# Binder variants against the NIP7 homolog

The target is the 60S ribosome subunit biogenesis protein NIP7 homolog.

Target sequence: MRPLEESEVAQVFEKLFKFIGKNLRNVLESSSSSGGGERKGKGKGNDSDDEEEEEQGVGFCFRLHKQRVYYVKDEIVKRATNISREQLVTLGQNIGKFTHSGKFRLTIGALDLLAQHGKYKMWVKPTSEMSFLYGNHLLKSGLGRVTENTPTNQGVVILSMSDVPLGFGVCAKSTQECRKADPSAVVCFHQADIGEYLRAEDDMVPGKKE

Starting minibinder sequence: MINAIAIQDLYPQGLLVKGSGYEEFSLDSYLLGDPSNKKFKDYSKEELDEAIRKLLEVHSKSWFKRYR

In silico complex, binder last:
Amino acid sequence: MRPLEESEVAQVFEKLFKFIGKNLRNVLESSSSSGGGERKGKGKGNDSDDEEEEEQGVGFCFRLHKQRVYYVKDEIVKRATNISREQLVTLGQNIGKFTHSGKFRLTIGALDLLAQHGKYKMWVKPTSEMSFLYGNHLLKSGLGRVTENTPTNQGVVILSMSDVPLGFGVCAKSTQECRKADPSAVVCFHQADIGEYLRAEDDMVPGKKE
Amino acid sequence: MINAIAIQDLYPQGLLVKGSGYEEFSLDSYLLGDPSNKKFKDYSKEELDEAIRKLLEVHSKSWFKRYR
């Protein structure tokens, strides 16, 4: 497993930005990725080389293993140093993968990260939870709440009415459009949900299929 | 059958190595109490619904323990 290259970092952050926007800065500040030093030098002469890390105590990084990207504590990476590629099954949170086309896609393991930092949310009614957890798009009839001023095409976290994150997707409709939508209209295109732990278990393990 | 995905949900900063004994953990067998090697497509609708409800319960507890 290795650190991401800058082009790979850019793709990952582009996808994360779709969901967490400016809160990506908070992820970068807790991360020791290849971009860590560059935040310090952005148009300033101020000394900020030790500005932050001494009081937080917890560092995270992004690592690539068999086309899958892991968001993991630095201490866990250190424990894995002597483990061979063939012996290592998983490490931290698998937030996504690079497809055969070379494009990065967020997967269900990103849910914790998106739920912690995401501004835009949709809540699903209890009666529609199972439909979403089988991988279906969210319809207006299943929409309980939506955050104010959510734009069309915005990445959103999907929550139960009990505030449990279930998955994520991309808005088909803005907040205003959701309020006016027909009950059968799609309000969010499904991207990932926790039911994938059952439906796609074999596909999530690195190197499982040739 | 290795189920590394269940470890990521239960232990978000976990580490799994081949030969540890945890690679035989099966999320569906854990949730349903069924030690069989059934594939997802071999379960009945009722079994799948139950597994998803149990998964949601486990996930909810793990989420609130980590963040609330």
């Amino acid at each position: 497993m290795r650190p991401l290259e800058e082009s790979e970092v850019a793709q990952v952050f582009e996808k994360l930005f779709k969901f967490i926007g400016k809160n990506l800065r908070n992820v970068l500040e807790s991360s020791s990725s290849s971009g860590g030093g560059e935040r310090k030098g952005k148009g300033k002469g101020n000394d900020s080389d030790d500005e932050e890390e001494e009081e937080q105590g917890v560092g995270f990084c992004f690592r690539l293993h068999k086309q899958r990207v892991y968001y993991v504590k630095d201490e866990i990476v250190k424990r894995a140093t002597n483990i061979s590629r063939e012996q290592l099954v998983t490490l931290g949170q698998n937030i996504g993968k690079f497809t055969h086309s070379g494009k990065f896609r967020l997967t269900i393991g990103a849910l914790d990260l998106l739920a912690q930092h995401g501004k835009y949310k949709m809540w699903v009614k209890p009666t529609s939870e199972m439909s979403f957890l089988y991988g279906n798009h969210l319809l207006k009839s299943g929409l309980g709440r939506v955050t104010e001023n959510t734009p069309t095409n915005q990445g959103v976290v999907i929550l139960s009415m009990s505030d449990v994150p279930l998955g994520f997707g991309v808005c088909a409709k803005s907040t205003q459009e959701c309020r006016k939508a027909d009950p059968s209209a799609v309000v969010c295109f499904h991207q990932a949900d926790i039911g994938e732990y059952l439906r796609a278990e074999d596909d999530m393990v690195p190197g499982k299929k040739e | 059958m290795i189920n590394a995905i269940a470890i990521q949900d239960l232990y978000p900063q976990g580490l799994l190595v081949k030969g540890s004994g945890y690679e035989e953990f099966s999320l569906d067998s854990y949730l349903l109490g069924d030690p069989s090697n059934k594939k997802f497509k071999d379960y009945s609708k009722e079994e799948l619904d139950e597994a998803i409800r149990k998964l949601l319960e486990v996930h909810s507890k793990s989420w609130f323990k980590r963040y609330r």

All structures and outcomes here are computed predictions, not experimental measurements.

1. Binder Leu16 pairs its backbone with target Val89 and Thr90, and binder Phe40 rests against target Leu198 and Arg199. Should Leu16Val with Phe40Ile be considered a downgrade from the parent sequence, the best design so far? No, it is predicted to be essentially a lateral move, and the parent stays. Val16 keeps the strand pairing, while Ile40 reaches only target Leu198, suggesting that the Arg199 contact is dispensable.

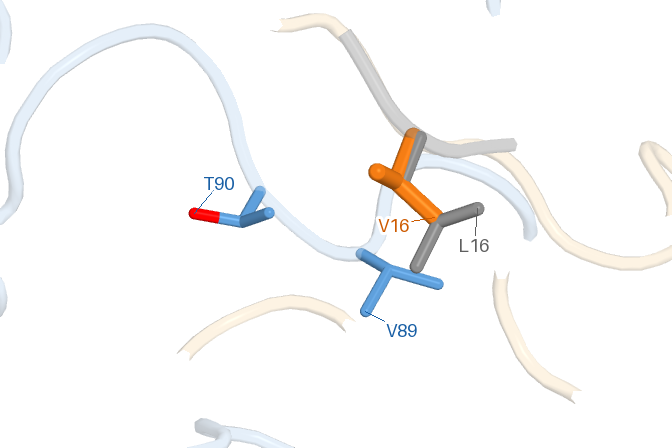
Leu16Val beside target Val89 and Thr90, with the old side chain gray, the new one orange and target residues blue. In every panel, a dashed line is a polar contact in that particular model; only those that persist from model to model count as bonds in the text.

2. Binder Gly14 shares a backbone hydrogen bond with target Gly92, and Leu55, in the binder's third helix, touches target Leu198. Is Gly14Ala with Leu55Lys likely to make the binder stickier? No, it is predicted to be less sticky. Ala14 keeps the bond, and Lys55 meets target Tyr197 and Leu198. A charge on this hydrophobic patch may be costly, as may losing glycine's flexibility.

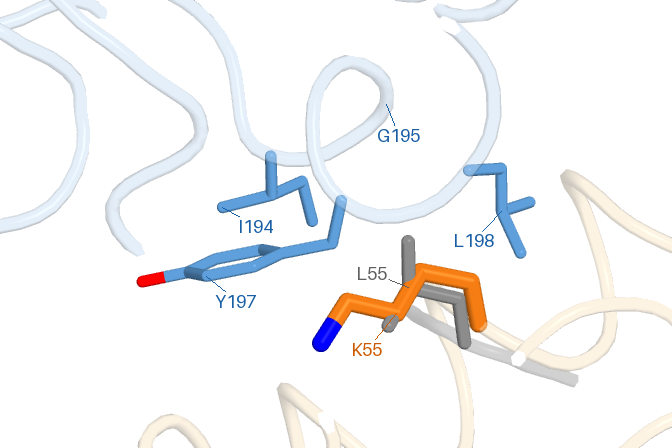
Leu55Lys with target Ile194, Gly195, Tyr197 and Leu198.

3. In the binder's first helix, Ile7 has no steady target contact and Asp9 lies against target Tyr197. Which better describes Ile7Phe with Asp9Ile: a stronger binder than the parent sequence, or a weaker one? A stronger binder, by prediction, and both changes carry forward. Phe7 grazes target Thr90, Ile9 touches target Tyr197, and binder Ile5 now reaches target Val205. Isoleucine probably suits the aromatic ring better than a carboxylate does, though neither change is tested alone.

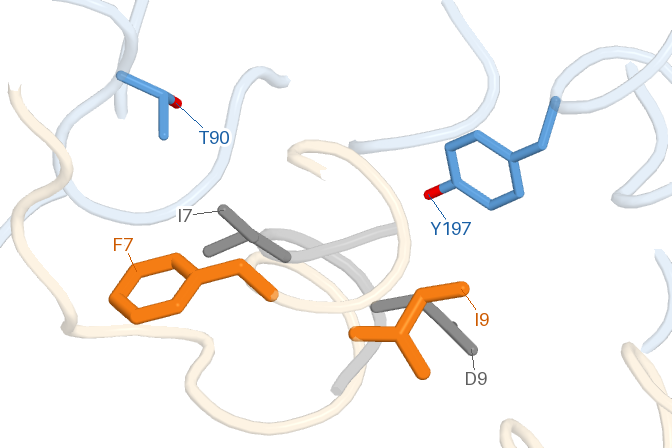
Asp9Ile and Ile7Phe with target Thr90 and Tyr197.

4. In the binder's third helix, Lys45 leans on target Tyr134, which binder Leu48 only brushes. How should Lys45Arg with Leu48Lys rank against the parent sequence? Above it in predicted binding, so both changes are kept. Both new side chains lie against the tyrosine, and Arg45 also hydrogen-bonds to it. Enclosing this ring more fully may explain the gain, along with new contacts from binder Phe7 and Gln8 to target Thr90.

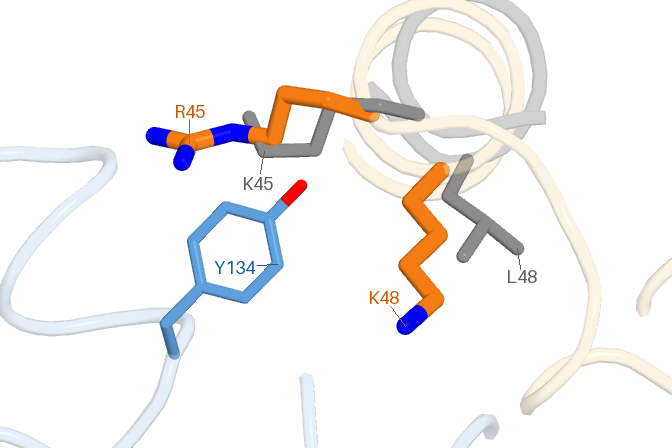
Lys45Arg and Leu48Lys with target Tyr134.

5. On the binder's strand, Leu16 covers target Val89 and Thr90, and Val17 touches target Ile83. Is Leu16Trp with Val17Met a downgrade from the parent sequence? Yes, a predicted downgrade. The backbone pairing survives and Met17 still meets target Ile83, but the Trp16 side chain no longer rests on target Val89. The larger residues may fit this edge less well.

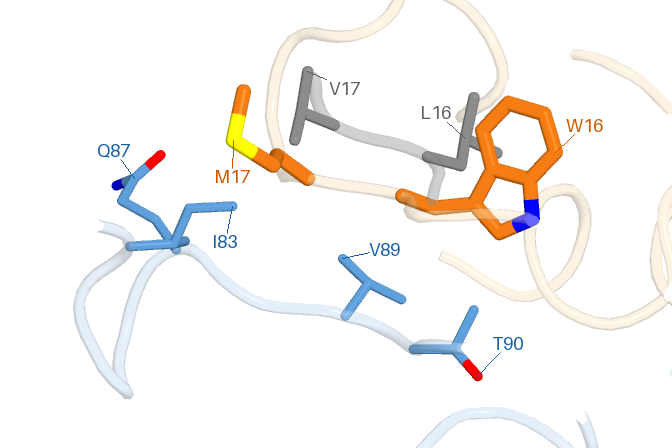
Leu16Trp and Val17Met with target Ile83, Gln87, Val89 and Thr90.

6. Binder loop residue Gln13 nestles against target Phe60, Val72 and Lys73, hydrogen-bonding to target Gln93 and the backbone of Tyr71 and Lys73. Its neighbor Gly14 bonds to target Gly92. Is Gln13Tyr with Gly14Ala likely to make the binder stickier? No, it is predicted to be far less sticky. Tyr13 touches target Phe60 and Gln93 but makes none of glutamine's hydrogen bonds, a likely cause. Ala14 keeps its bond, yet may leave the loop less able to adjust.

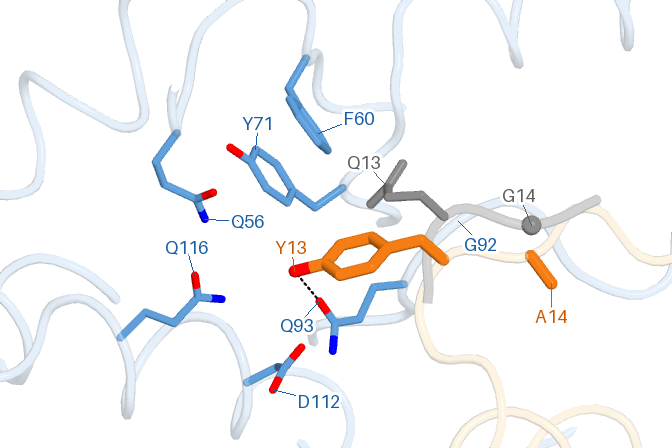
Gln13Tyr and Gly14Ala with target Phe60, Tyr71, Gly92 and Gln93.

7. Ile5, in the binder's first helix, contacts target Tyr197, Glu201, Met204 and Val205, while binder Ala51 touches target Leu198. Does Ile5Met with Ala51Ile give a stronger binder than the parent sequence, or a weaker one? A weaker one, as modelled. Met5 retains only target Tyr197, and Ile51 gains no new partner. Flexible methionine may fill the site less well than branched isoleucine, although position 51 could also contribute.

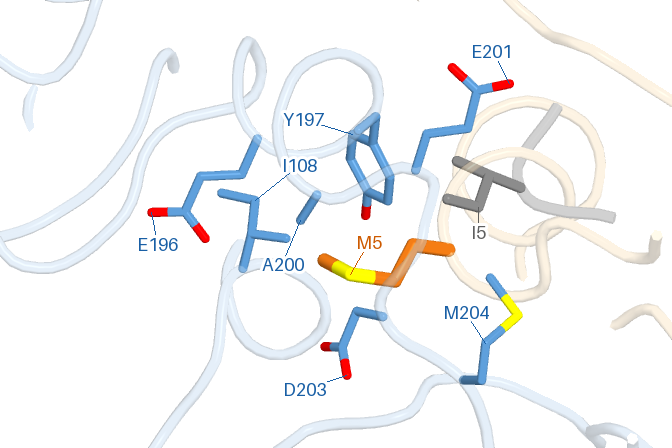
Ile5Met with target Tyr197, Glu201 and Met204.

8. Binder Ile5 lies along the target helix bearing Tyr197, and binder Ile52 sits against target Met130, Leu133 and Tyr134. Where should Ile5Leu with Ile52Val rank against the parent sequence? Below it in computed binding. Leu5 holds target Tyr197 and Met204 but loses Glu201 and Val205, while the smaller Val52 keeps its partners. Since both changes preserve hydrophobic character, shape seems to matter too.

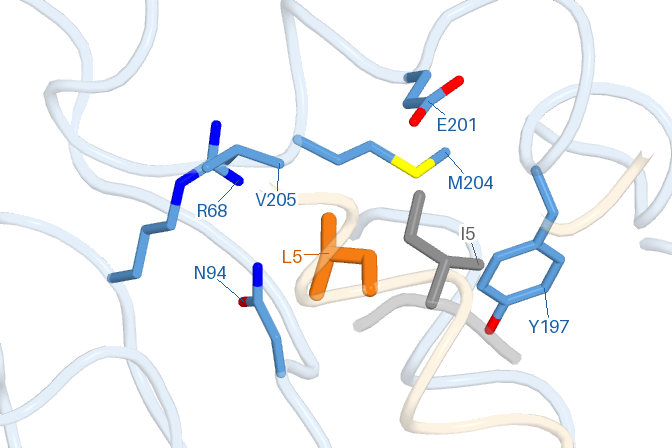
Ile5Leu with target Tyr197, Glu201, Met204 and Val205.

9. Binder Lys48 and Ile52 both touch target Tyr134, with Ile52 also meeting target Met130 and Leu133. Should Lys48Leu with Ile52Trp count as a downgrade from the parent sequence? Yes, the prediction is a large downgrade. Leu48 scarcely reaches the tyrosine, whereas Trp52 keeps the old partners and adds target Gly195, Leu198 and Arg199. More contact need not mean better fit: the bulky ring may crowd the interface, compounding the loss of Lys48.

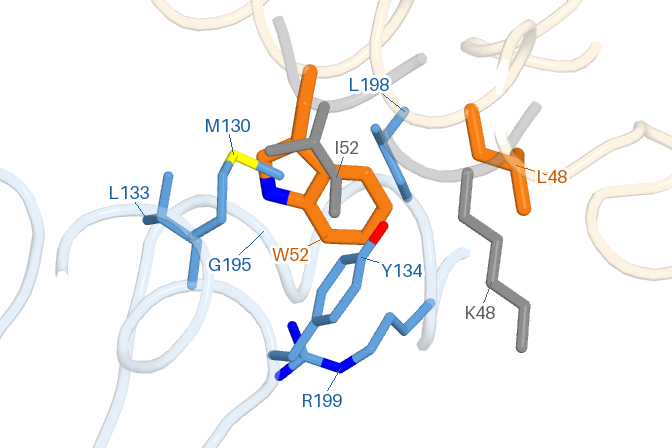
Ile52Trp and Lys48Leu with target Met130, Leu133, Tyr134 and Leu198.

10. Binder Gln13 bonds to the target backbone at Tyr71 and Lys73, and binder Leu16 lies over target Val89 and Thr90. Is Gln13Tyr with Leu16Phe likely to make the binder stickier? No, it is expected to be less sticky. Phe16 preserves leucine's contacts. Tyr13 finds a hydrogen bond to target Asp112, which apparently cannot replace glutamine's bonds, and binder Leu15 slips away from target Arg79, Ala80 and Leu91.

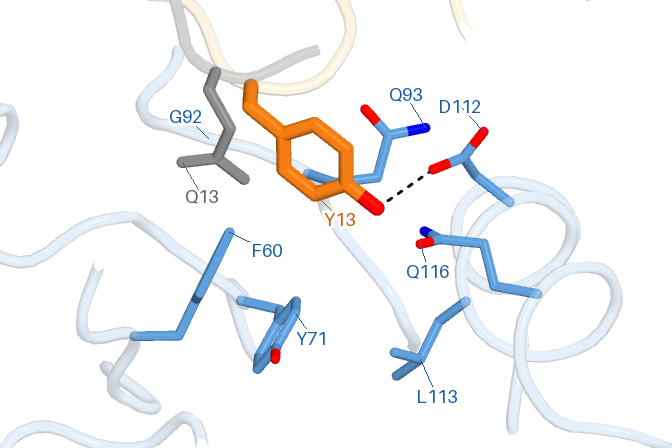
Gln13Tyr with target Phe60, Tyr71, Gln93 and Asp112.

11. Binder Glu24 sits in a loop without steady target contact, while His59, in the third helix, touches target Ile194 and hydrogen-bonds to the backbone of target Pro165. Is the Glu24Asp and His59Phe variant stronger or weaker than the parent sequence? Weaker, by prediction. Phe59 contacts target Leu111, Val164, Pro165 and Ile194, but its ring cannot supply that bond. This loss probably outweighs the added hydrophobic contact, though Glu24Asp may play a part.

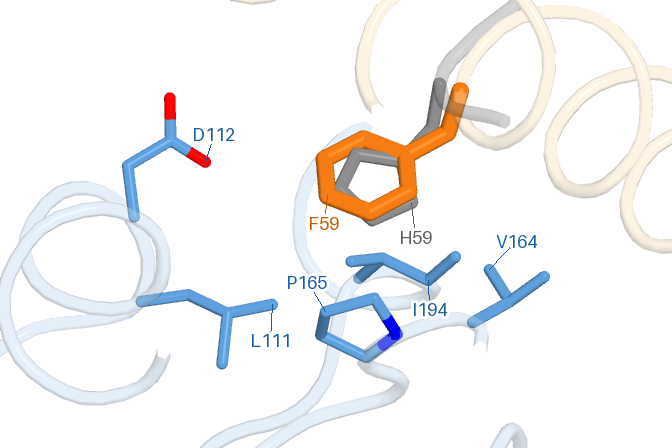
His59Phe with target Leu111, Val164, Pro165 and Ile194.

12. Binder Ile5 spans target Tyr197, Glu201, Met204 and Val205, and binder Phe7 rests on target Thr90. How should Ile5Leu with Phe7Tyr rank against the parent sequence? Below it in predicted binding. Tyr7 stays on target Thr90, but binder Gln8 loses its hold there. Leu5 gains target Ile108 while again giving up Glu201 and Val205, which supports a preference for isoleucine's shape.

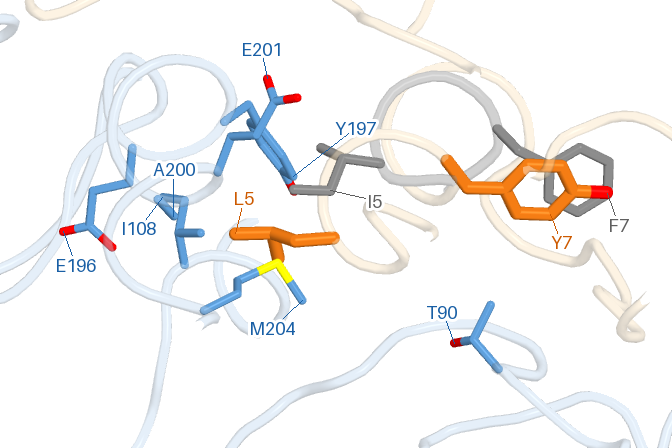
Ile5Leu and Phe7Tyr with target Thr90, Ile108, Tyr197 and Met204.

13. Binder Arg53, in the third helix, has no steady target partner, whereas binder Gln13 hydrogen-bonds to target Tyr71, Lys73 and Gln93. Is Gln13Tyr with Arg53Lys a downgrade from the parent sequence? Yes, a computed downgrade. Tyr13 lies against target Phe60, Tyr71 and Gln93 without those bonds. Lys53 is a conservative change that also makes no steady contact, so losing glutamine is the likelier cause.

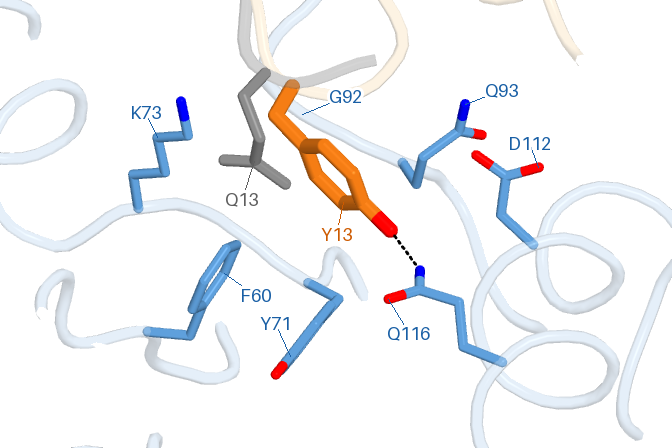
Gln13Tyr with target Phe60, Tyr71, Lys73 and Gln93.

14. Asp28, in the binder's second helix, sits near the similarly charged target Glu201, and binder Leu56 touches target Ile194. Is Asp28Ala with Leu56Ile likely to make the binder stickier? Yes, it is predicted to be stickier, and both changes carry forward. Ala28 skims target Leu198, and Ile56 shifts to target Leu133. Binder Leu55 picks up target Ile194, and binder Lys39 forms a salt bridge with target Asp202. Relieved repulsion, better packing or both could be responsible.

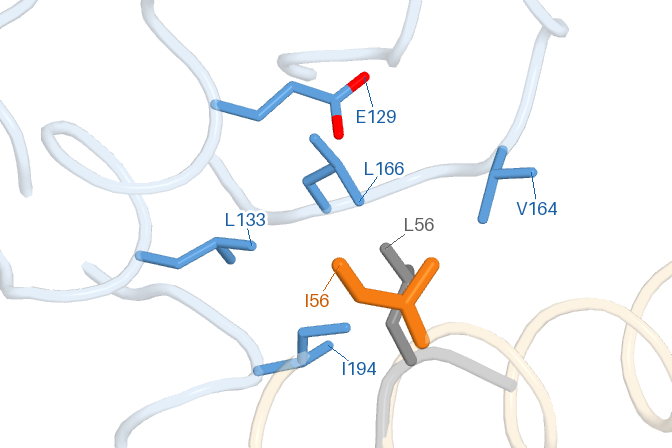
Leu56Ile with target Glu129, Leu133, Val164 and Ile194.

15. Binder Arg45 lies against target Tyr134 and hydrogen-bonds to it, while binder Leu55 covers target Ile194 and Leu198. Which better describes Arg45Lys with Leu55Ser: a stronger binder than the parent sequence, or a weaker one? A weaker one, as modelled. Lys45 only grazes the tyrosine, and Ser55 hardly reaches target Leu198. Both the missing bond and the lost hydrophobic cover plausibly matter.

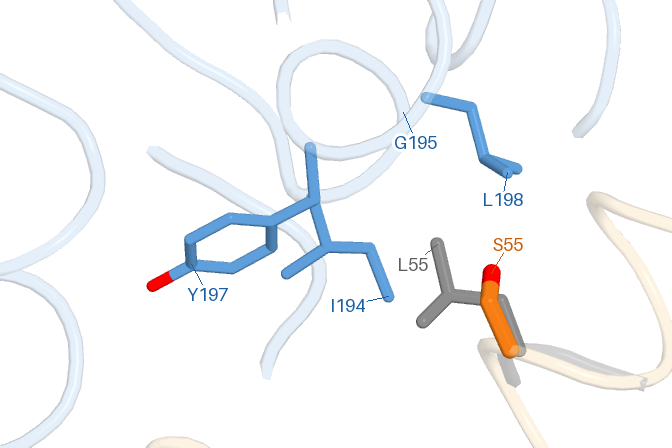
Leu55Ser with target Ile194, Gly195, Tyr197 and Leu198.

The best design overall comes from step 14 and is predicted to bind far better than the start. It carries Ile7Phe, Asp9Ile, Asp28Ala, Lys45Arg, Leu48Lys and Leu56Ile.

Final sequence: MINAIAFQILYPQGLLVKGSGYEEFSLASYLLGDPSNKKFKDYSREEKDEAIRKLIEVHSKSWFKRYR

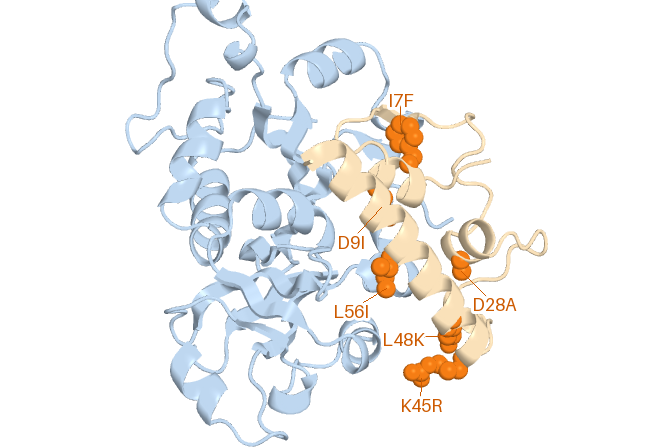
The final complex, with the target pale blue, the binder pale orange and side chains that differ from the start as orange spheres.

Because every step pairs its changes, preferences at single positions are inferences. The predictions favor hydrophobic binder residues along the target stretch from Ile194 to Val205, notably Ile5, Ile9 and Leu55, with an uncharged residue at binder position 28. Around target Leu133 and Tyr134, they favor binder Arg45 and Lys48 alongside medium-sized, branched Ile52 and Ile56. They also favor hydrogen bonds to the target backbone, made by the side chains of binder Gln13 and His59 and the backbone of Gly14 and Leu16, with binder Phe7 resting on target Thr90.

In the binder, the predictions disfavor aromatic replacements at positions 13, 16, 52 and 59, leucine or methionine at 5, alanine at 14, a charged or small polar residue at 55, and acidic side chains facing target Tyr197 or Glu201.